Client: An aspartate on a helix sits in the middle of this site, on a histidine kinase from an Actinomycetota bacterium. How does my nanobody meet it?

The target, possibly a single domain: MLVEPTEPRERIVLECTRVCDRLRTLNSSRLATIADDTHDIAQRILLLDLRLEGRPVRDLPRLGDEVLEAQLRVVVADLLAVAGPNDDAVLAEAADALTDLRKSLP

The starting nanobody: DVQLVESGGGSVQAGGSLRLSCAASGRTSRIRYMAWFRQAPGKEREFVVAIFRRFGFTSYADSVKGRFTISVDNAKDTVYLQMNSLKPEDTAVYYCAASGIFSIAPENIDYWGLGTQVTVSS

Co-folded model of the target and the binder:
């Protein structure tokens, strides 16, 4: 019985789902306590995506807390779409970042 | 309300090394990123490297990747920039930067140091 996936893409999907499901259940007061951490992780994933694309570093806009889940889903989806078969190390970095965020959630 | 003080600049021959420090003081609890920018004569201030203080993530400009390493001592609110394999094109004033949100755009940075000169001679 597999407890946790080991393939980086499967890890990313699982961890992103876990984070997003938890974020959806938080009221605005609880969300505010982890909003900056959530944005930091989404910003990091954008930077990993840009690195794989060979594109310049770019800021992730800091918007209202209520859009953080959508921003996170978008940057994760973009990274998975661009990553190729030789990008496992970068994907592992993204998975680890999402795990760190999940462990910080209230 | 936050002050940034750089040190460690100087002159070195190409291929040499320098280590910069930036100590933050004041109300540092809202600083989530610390970064180095640089400005060569006649050029725009450009992003060099940043560290996400809470998670320890780092992001480097392509021109310095593999040669420069940022680190942080959160107990001292101090970041360090180890610069190895220095090239004449690394000559610039290096500025410590701090912000509550990551940005590569100088206009979005909350706090700046006064800068420290790094000169690399061939």
């Amino acid at each position: 019985m597999l407890v946790e996936p080991t393939e980086p893409r499967e890890r990313i999907v699982l961890e992103c789902t876990r984070v997003c499901d938890r974020l959806r259940t938080l009221n605005s007061s609880r969300l505010a306590t982890i909003a900056d951490d959530t944005h930091d992780i989404a910003q990091r994933i954008l930077l990993l995506d840009l690195r794989l694309e060979g594109r310049p570093v770019r800021d992730l806009p800091r918007l209202g807390d209520e859009v953080l889940e959508a921003q996170l889903r978008v940057v994760v989806a973009d990274l998975l779409a661009v990553a190729g078969p030789n990008d496992d190390a970068v994907l592992a970095e993204a998975a680890d970042a999402l795990t760190d965020l999940r462990k910080s959630l209230p | 309300d936050v002050q940034l003080v750089e040190s460690g600049g100087g002159s070195v021959q190409a291929g040499g090394s320098l280590r910069l420090s930036c100590a933050a003081s004041g109300r540092t609890s809202r600083i989530r990123y610390m970064a180095w920018f640089r400005q060569a004569p006649g050029k725009e201030r450009e992003f060099v490297v940043a560290i996400f203080r809470r998670f320890g993530f780092t992001s480097y400009a392509d021109s310095v990747k593999g040669r420069f390493t940022i680190s942080v001592d959160n107990a001292k609110d101090t970041v360090y920039l180890q610069m190895n394999s220095l090239k004449p094109e690394d000559t610039a004033v290096y500025y410590c930067a701090a912000s509550g949100i990551f940005s590569i755009a100088p206009e979005n940075i909350d706090y700046w140091g006064l800068g420290t000169q790094v000169t690399v001679s061939s």

Consultant: Every structure and outcome here is a computational prediction, not a measurement. Numbering is sequential along each chain, not an antibody scheme. That aspartate is Asp40, beside Asp36 and Asp37, and the binder's CDR1 and CDR2 loops gather around it. CDR3 reaches a target loop carrying Val57 and Asp59.

Client: What does mutating the binder's Phe55 to Tyr do in CDR2?

Consultant: It is predicted to impair binding severely. Phe packs against the target's Asp37, Asp40, Ile41 and Asp100, while the mutant has no reliable placement. The added hydroxyl may fit poorly there.

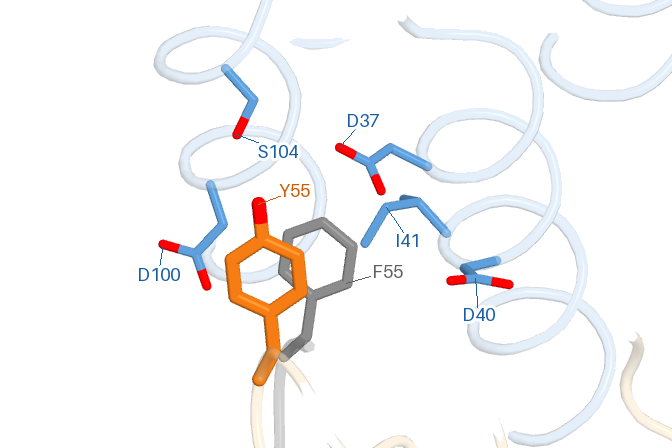
Phe55 to Tyr, overlaid on the earlier pose near the target's Asp37, Asp40 and Ile41, with the old side chain gray, the new orange and target residues blue. Each close-up shows one of several predicted models, with close polar atoms joined by dashes; the text goes by what most predictions agree on, which may be fewer bonds.

Client: And Phe55 to Trp?

Consultant: It comes out ahead in the prediction and becomes the best design so far. Trp keeps the same packing partners and adds a hydrogen bond to the target's Asp40, presumably through its ring NH.

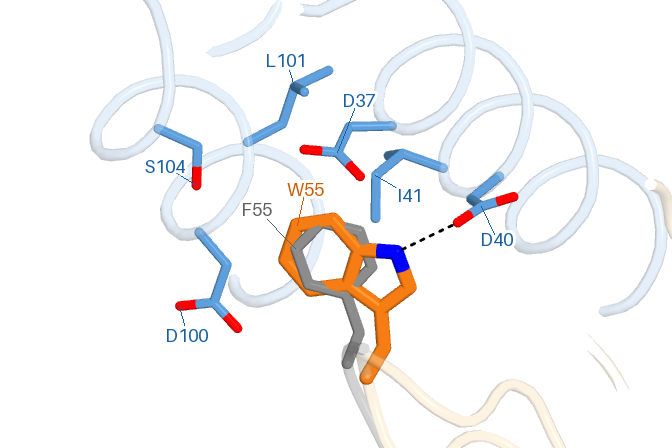
Phe55 to Trp among the target's Asp37, Asp40, Ile41 and Asp100.

Client: What about Trp55 to Phe, with Ile101 to Ser and Ile104 to Leu in CDR3?

Consultant: That mutant falls far behind in the prediction, with no dependable pose. The isoleucines lay against the target's Arg62 and Val57, respectively. Shrinking one and reshaping the other may loosen CDR3, but the three mutations' effects cannot be separated.

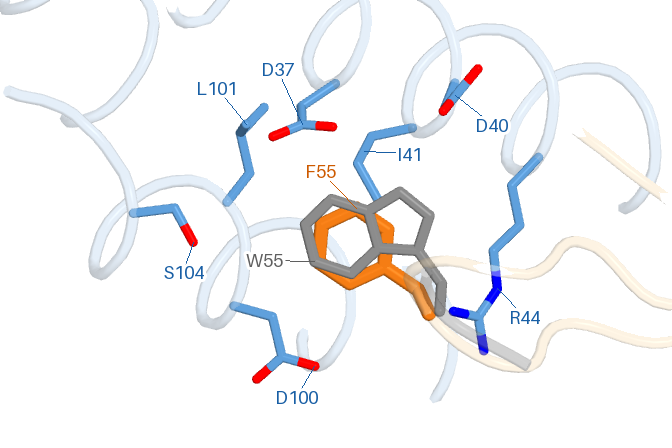
Trp55 to Phe near the target's Asp37, Asp40 and Ile41.

Client: Ser103 to Asp, in CDR3?

Consultant: This is expected to hurt. Ser donates a hydrogen bond to the target's Asp59, whereas Asp sets one negative charge beside another. Repulsion may also explain why the binder's Ile104 loses its backbone hydrogen bond to Asp59.

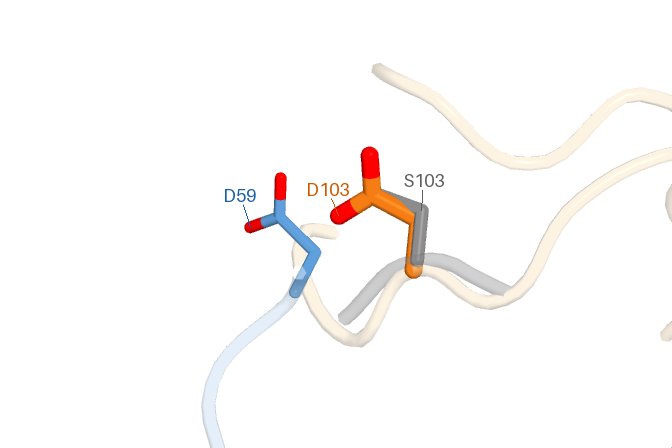
Ser103 to Asp beside the target's Asp59.

Client: Phe52 to His in CDR2, with Ser103 to Gln and Ile104 to Met?

Consultant: Together they are predicted to impair binding greatly. His gains a hydrogen bond to the target's Asp40 but gives up Phe's packing on Gln43 and Leu47. Gln only grazes the target's Asp59, and Met lacks the backbone bond to it. The binder's Trp55 also loses its bond to Asp40.

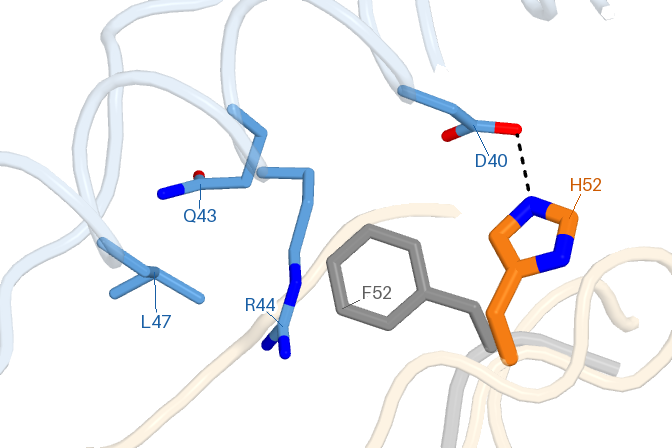
Phe52 to His near the target's Asp40, Gln43 and Leu47.

Client: Ile104 to Asn, alone?

Consultant: It comes out behind in the prediction. Asn keeps Ile's contacts with the target's Val57 and Asp59 and adds a hydrogen bond to Val57's backbone. That may not repay the cost of taking a polar amide out of water and placing it against valine.

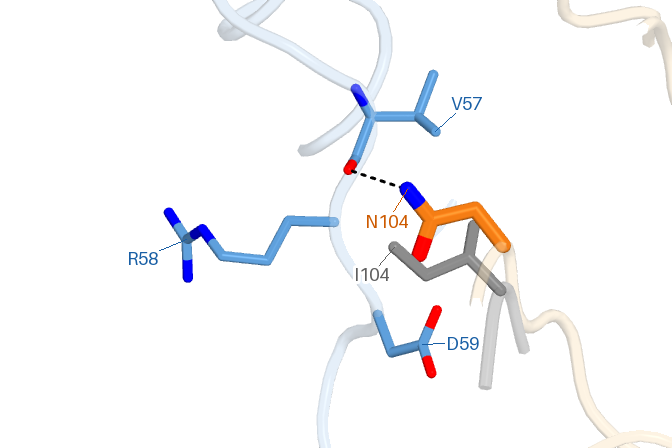
Ile104 to Asn by the target's Val57, Arg58 and Asp59.

Client: Arg32 to Ser in CDR1, with Arg54 to Glu and Phe57 to Leu in CDR2?

Consultant: Expect that to hurt badly; no convincing complex emerges. Arg32 formed salt bridges with the target's Asp37 and Asp40, and Arg54 with Asp37. Removing both and adding an acid probably suits this acidic helix poorly. Leu also replaces a ring that rested on the target's Ile41, Arg44 and Ala97.

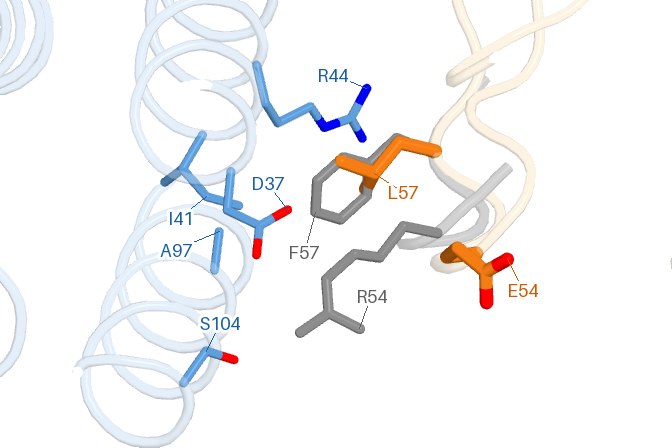
Phe57 to Leu and Arg54 to Glu, overlaid on the earlier pose near the target's Asp37, Ile41 and Arg44.

Client: Arg32 to Thr, with Thr58 to Ser and Ser59 to Asp in CDR2?

Consultant: The prediction puts it far behind, again without a trustworthy pose. Thr cannot replace Arg32's salt bridges. The binder's Thr58 had a backbone bond to the target's Arg44, and the new Asp puts charge where Ser brushed the target's nonpolar Leu47 and Val57. Any of these could contribute.

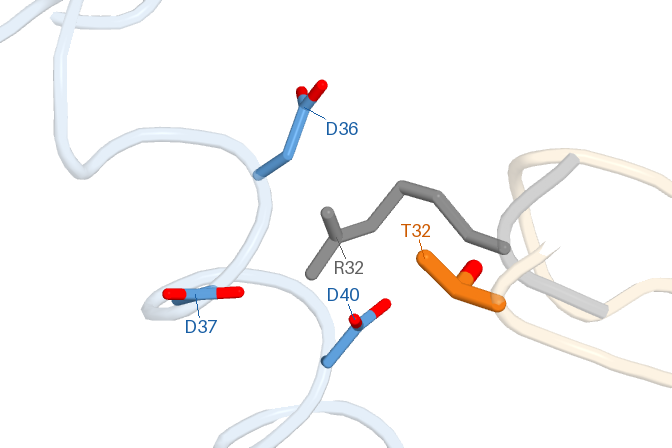
Arg32 to Thr near the target's Asp36, Asp37 and Asp40.

Client: Suppose Phe52, Phe57 and CDR3's Phe102 each go to Tyr?

Consultant: That is predicted to impair binding. Tyr57 adds a hydrogen bond to the target's Asp100, and Tyr102 keeps its packing on Gln43 and Leu47, but Tyr52 loses contact with that pair. The lost packing may outweigh the new bond.

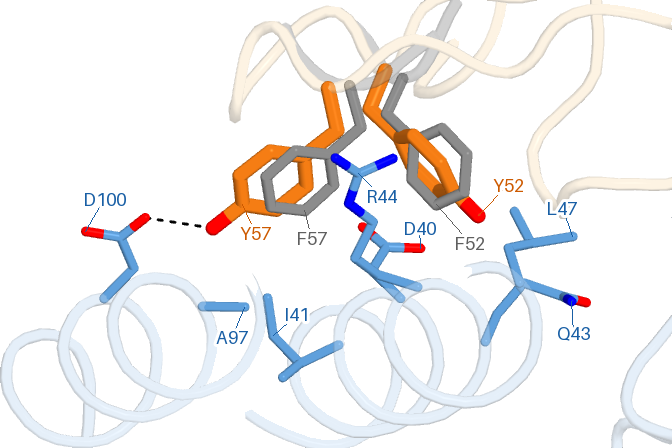
Phe57 to Tyr and Phe52 to Tyr near the target's Asp40, Leu47 and Asp100.

Client: Arg54 to Lys?

Consultant: It is expected to help, and the best design so far now carries Lys54 alongside Trp55. Lys keeps the packing and salt bridge with the target's Asp37 but drops the hydrogen bond to the target's Ser104. The contacts don't explain the gain.

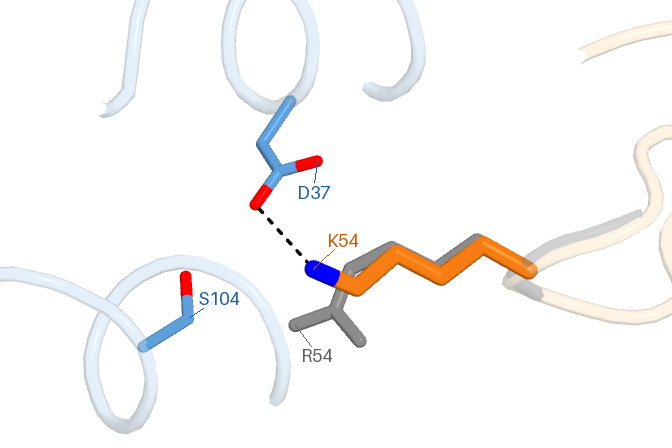
Arg54 to Lys by the target's Asp37 and Ser104.

Client: Phe52 to Asn, Ser59 to Ala and Ile104 to Val?

Consultant: This mutant comes out far ahead in the prediction, and all three mutations carry forward. Asn trades Phe's packing for a hydrogen bond to the target's Asp40, Ala rests on Leu47, and Val keeps Ile's contacts. The binder's Phe57 moves from the target's Ile41 onto Asp40 and Leu47, while Thr58 releases the target's Arg44. Smaller side chains may let CDR2 settle differently, though no single mutation can be credited.

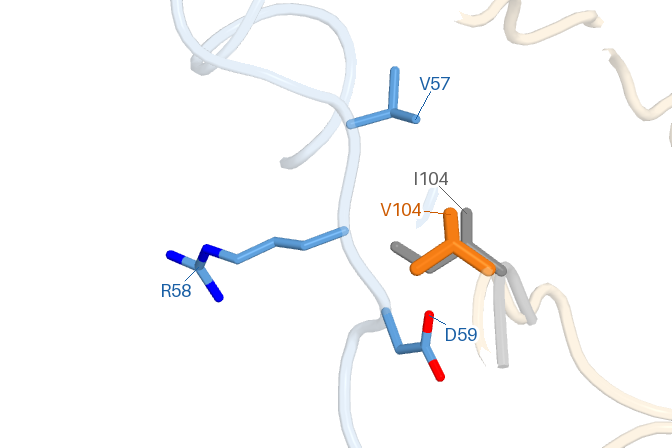
Ile104 to Val by the target's Val57, Arg58 and Asp59.

Client: Ala59 to Leu?

Consultant: It is expected to hurt. Leu reaches the target's Val57 as well as Leu47, but the binder's framework Phe47 loses Val57, and its Phe57 retreats to the earlier partners. The extra bulk seems to displace useful neighbours.

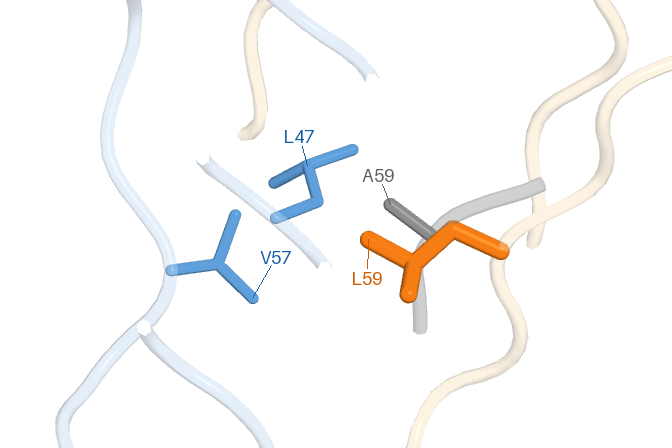
Ala59 to Leu near the target's Leu47 and Val57.

Client: Tyr33 to Pro, in CDR1?

Consultant: That comes out behind in the prediction. Tyr packs on and hydrogen-bonds to the target's Asp40, while Pro, short and without a donor, makes no lasting contact. The binder's Phe102 also loses the target's Arg58 and Asp59.

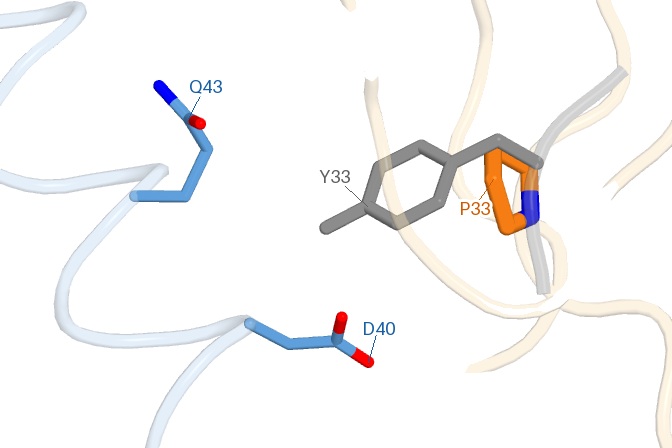
Tyr33 to Pro near the target's Asp40 and Gln43.

Client: Tyr33 to Gln, Asn52 to Lys and Phe102 to Tyr?

Consultant: The combination is predicted to impair binding sharply. Lys gains a salt bridge with the target's Asp40, but Gln fails to hold that residue, and Tyr102 loses Phe's reach to the target's Val57, Arg58 and Asp59. An added charge pair apparently cannot offset those losses.

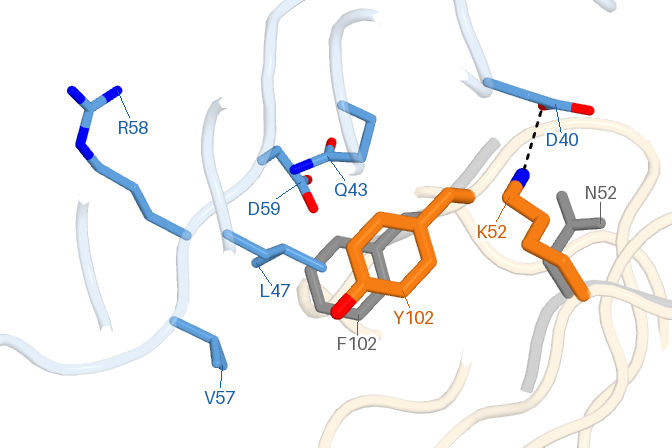
Phe102 to Tyr and Asn52 to Lys near the target's Asp40, Leu47 and Val57.

Client: Trp55 to Phe, by itself?

Consultant: It comes out about level in the prediction, so Trp stays. Phe still packs on the target's Asp37, Asp40 and Ile41, without the hydrogen bond or the Asp100 contact. Trp's earlier advantage seems to depend on its surroundings; perhaps Asn52's bond to Asp40 now makes it less necessary.

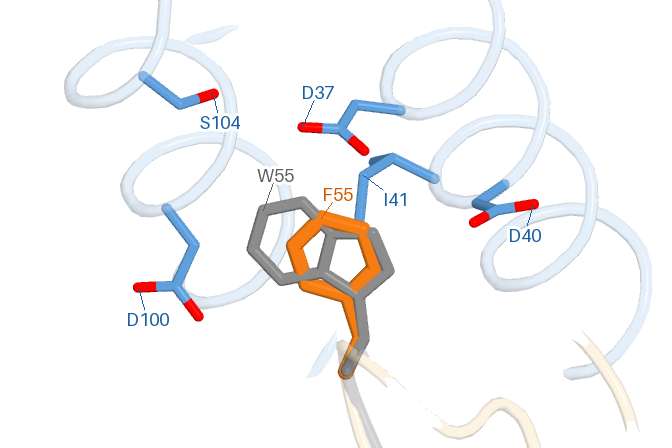
Trp55 to Phe among the target's Asp37, Asp40, Ile41 and Asp100.

Client: Ser103 to Arg?

Consultant: It is expected to make little difference, and Ser stays. A salt bridge replaces the hydrogen bond to the target's Asp59, and the binder's Ile101 picks up the target's His39. Either way of pairing with Asp59 appears to serve.

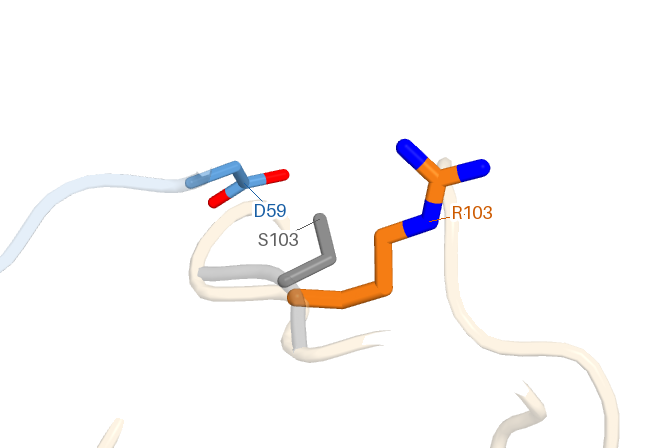
Ser103 to Arg beside the target's Asp59.

Client: Arg32 to Tyr?

Consultant: That is expected to hurt a great deal. The salt bridges to the target's Asp37 and Asp40 vanish, Tyr only skims Asp36, and the binder shifts, losing Trp55's hydrogen bond. A ring seems no substitute for positive charge here.

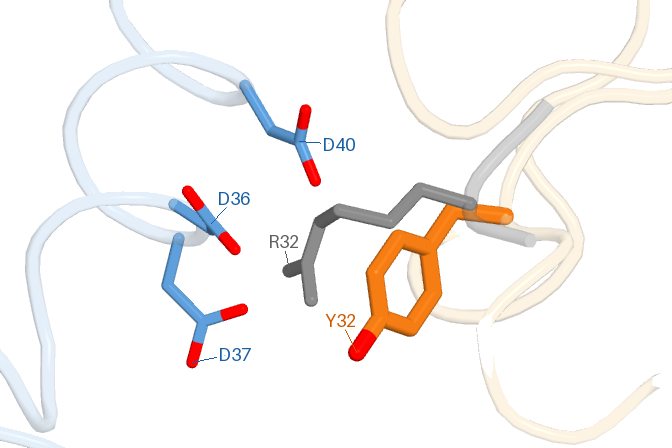
Arg32 to Tyr near the target's Asp36, Asp37 and Asp40.

Client: Asn52 to Tyr, with Val104 to Ile and Asn108 to Asp in CDR3?

Consultant: This lands far behind in the prediction. Tyr packs on the target's Asp40 without Asn's hydrogen bond, and the binder's Phe57 leaves Asp40 and Leu47. Ile keeps Val's contacts, while Asp108 brings negative charge near the target's Asp59, which Asn scarcely touched. Crowding and repulsion may both contribute.

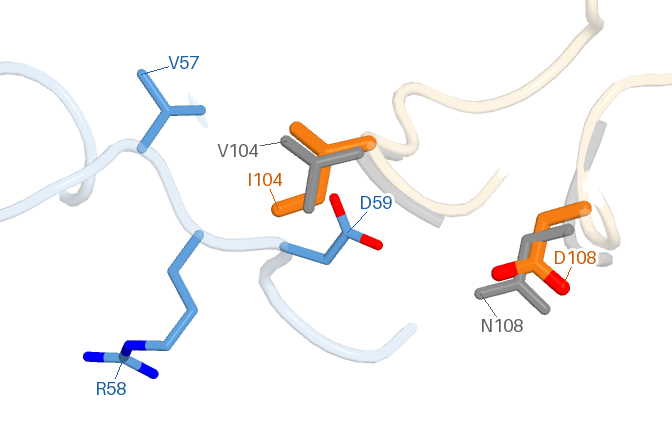
Val104 to Ile and Asn108 to Asp near the target's Val57, Arg58 and Asp59.

Client: Arg32 to Glu?

Consultant: It is predicted to impair binding heavily. Glu finds no stable partner, probably because the aspartates that paired with Arg repel it. The binder moves, and its Asn52 loses the bond to the target's Asp40.

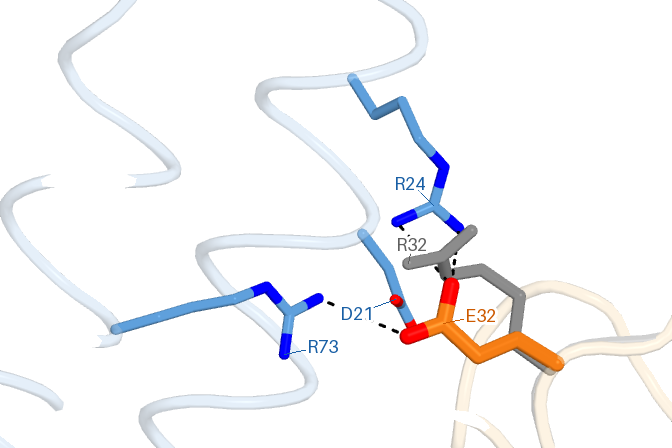
Arg32 to Glu, with the old binder overlaid on the new pose, near the target's Asp21, Arg24 and Arg73.

Client: Which design is best overall?

Consultant: The one carrying Phe52 to Asn, Arg54 to Lys, Phe55 to Trp, Ser59 to Ala and Ile104 to Val. It comes out far ahead of the start in the prediction, with a confidently modelled interface.

Its sequence: DVQLVESGGGSVQAGGSLRLSCAASGRTSRIRYMAWFRQAPGKEREFVVAINRKWGFTAYADSVKGRFTISVDNAKDTVYLQMNSLKPEDTAVYYCAASGIFSVAPENIDYWGLGTQVTVSS

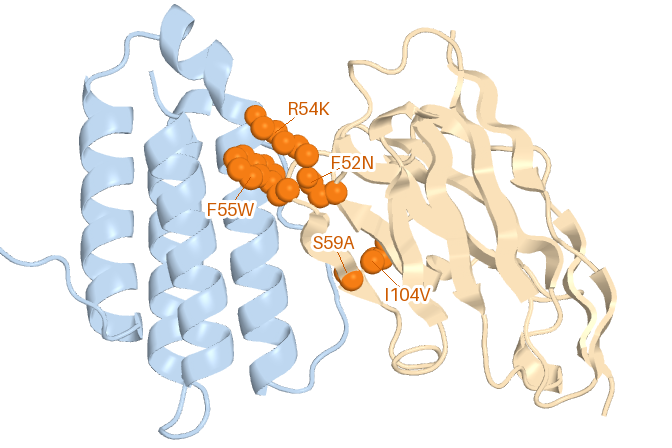
The whole final complex, with the target pale blue, the binder pale orange and the changed side chains as orange spheres.

Client: So what does this target want from a binder?

Consultant: The predictions favor positive charge and hydrogen-bond donors facing its acidic helix. On the binder, that means Arg32 bridging the target's Asp37 and Asp40, Lys54 pairing with Asp37, and Tyr33 and Asn52 donating to Asp40. Position 55 suits Trp, or Phe in the final setting.

Around the target's Leu47 and Val57, they favor nonpolar side chains of the right size: Phe at binder positions 57 and 102, a small Ala at 59 and Val at 104, though only Ala59 among these was compared alone with an alternative. At 103, Ser or Arg can pair with the target's Asp59.

They disfavor replacing the binder's Arg32 or Tyr33, placing acids near the target's aspartates, and using Tyr at binder position 55, Leu at 59 or Asn at 104. An extra hydrogen bond or salt bridge does not by itself promise better predicted binding.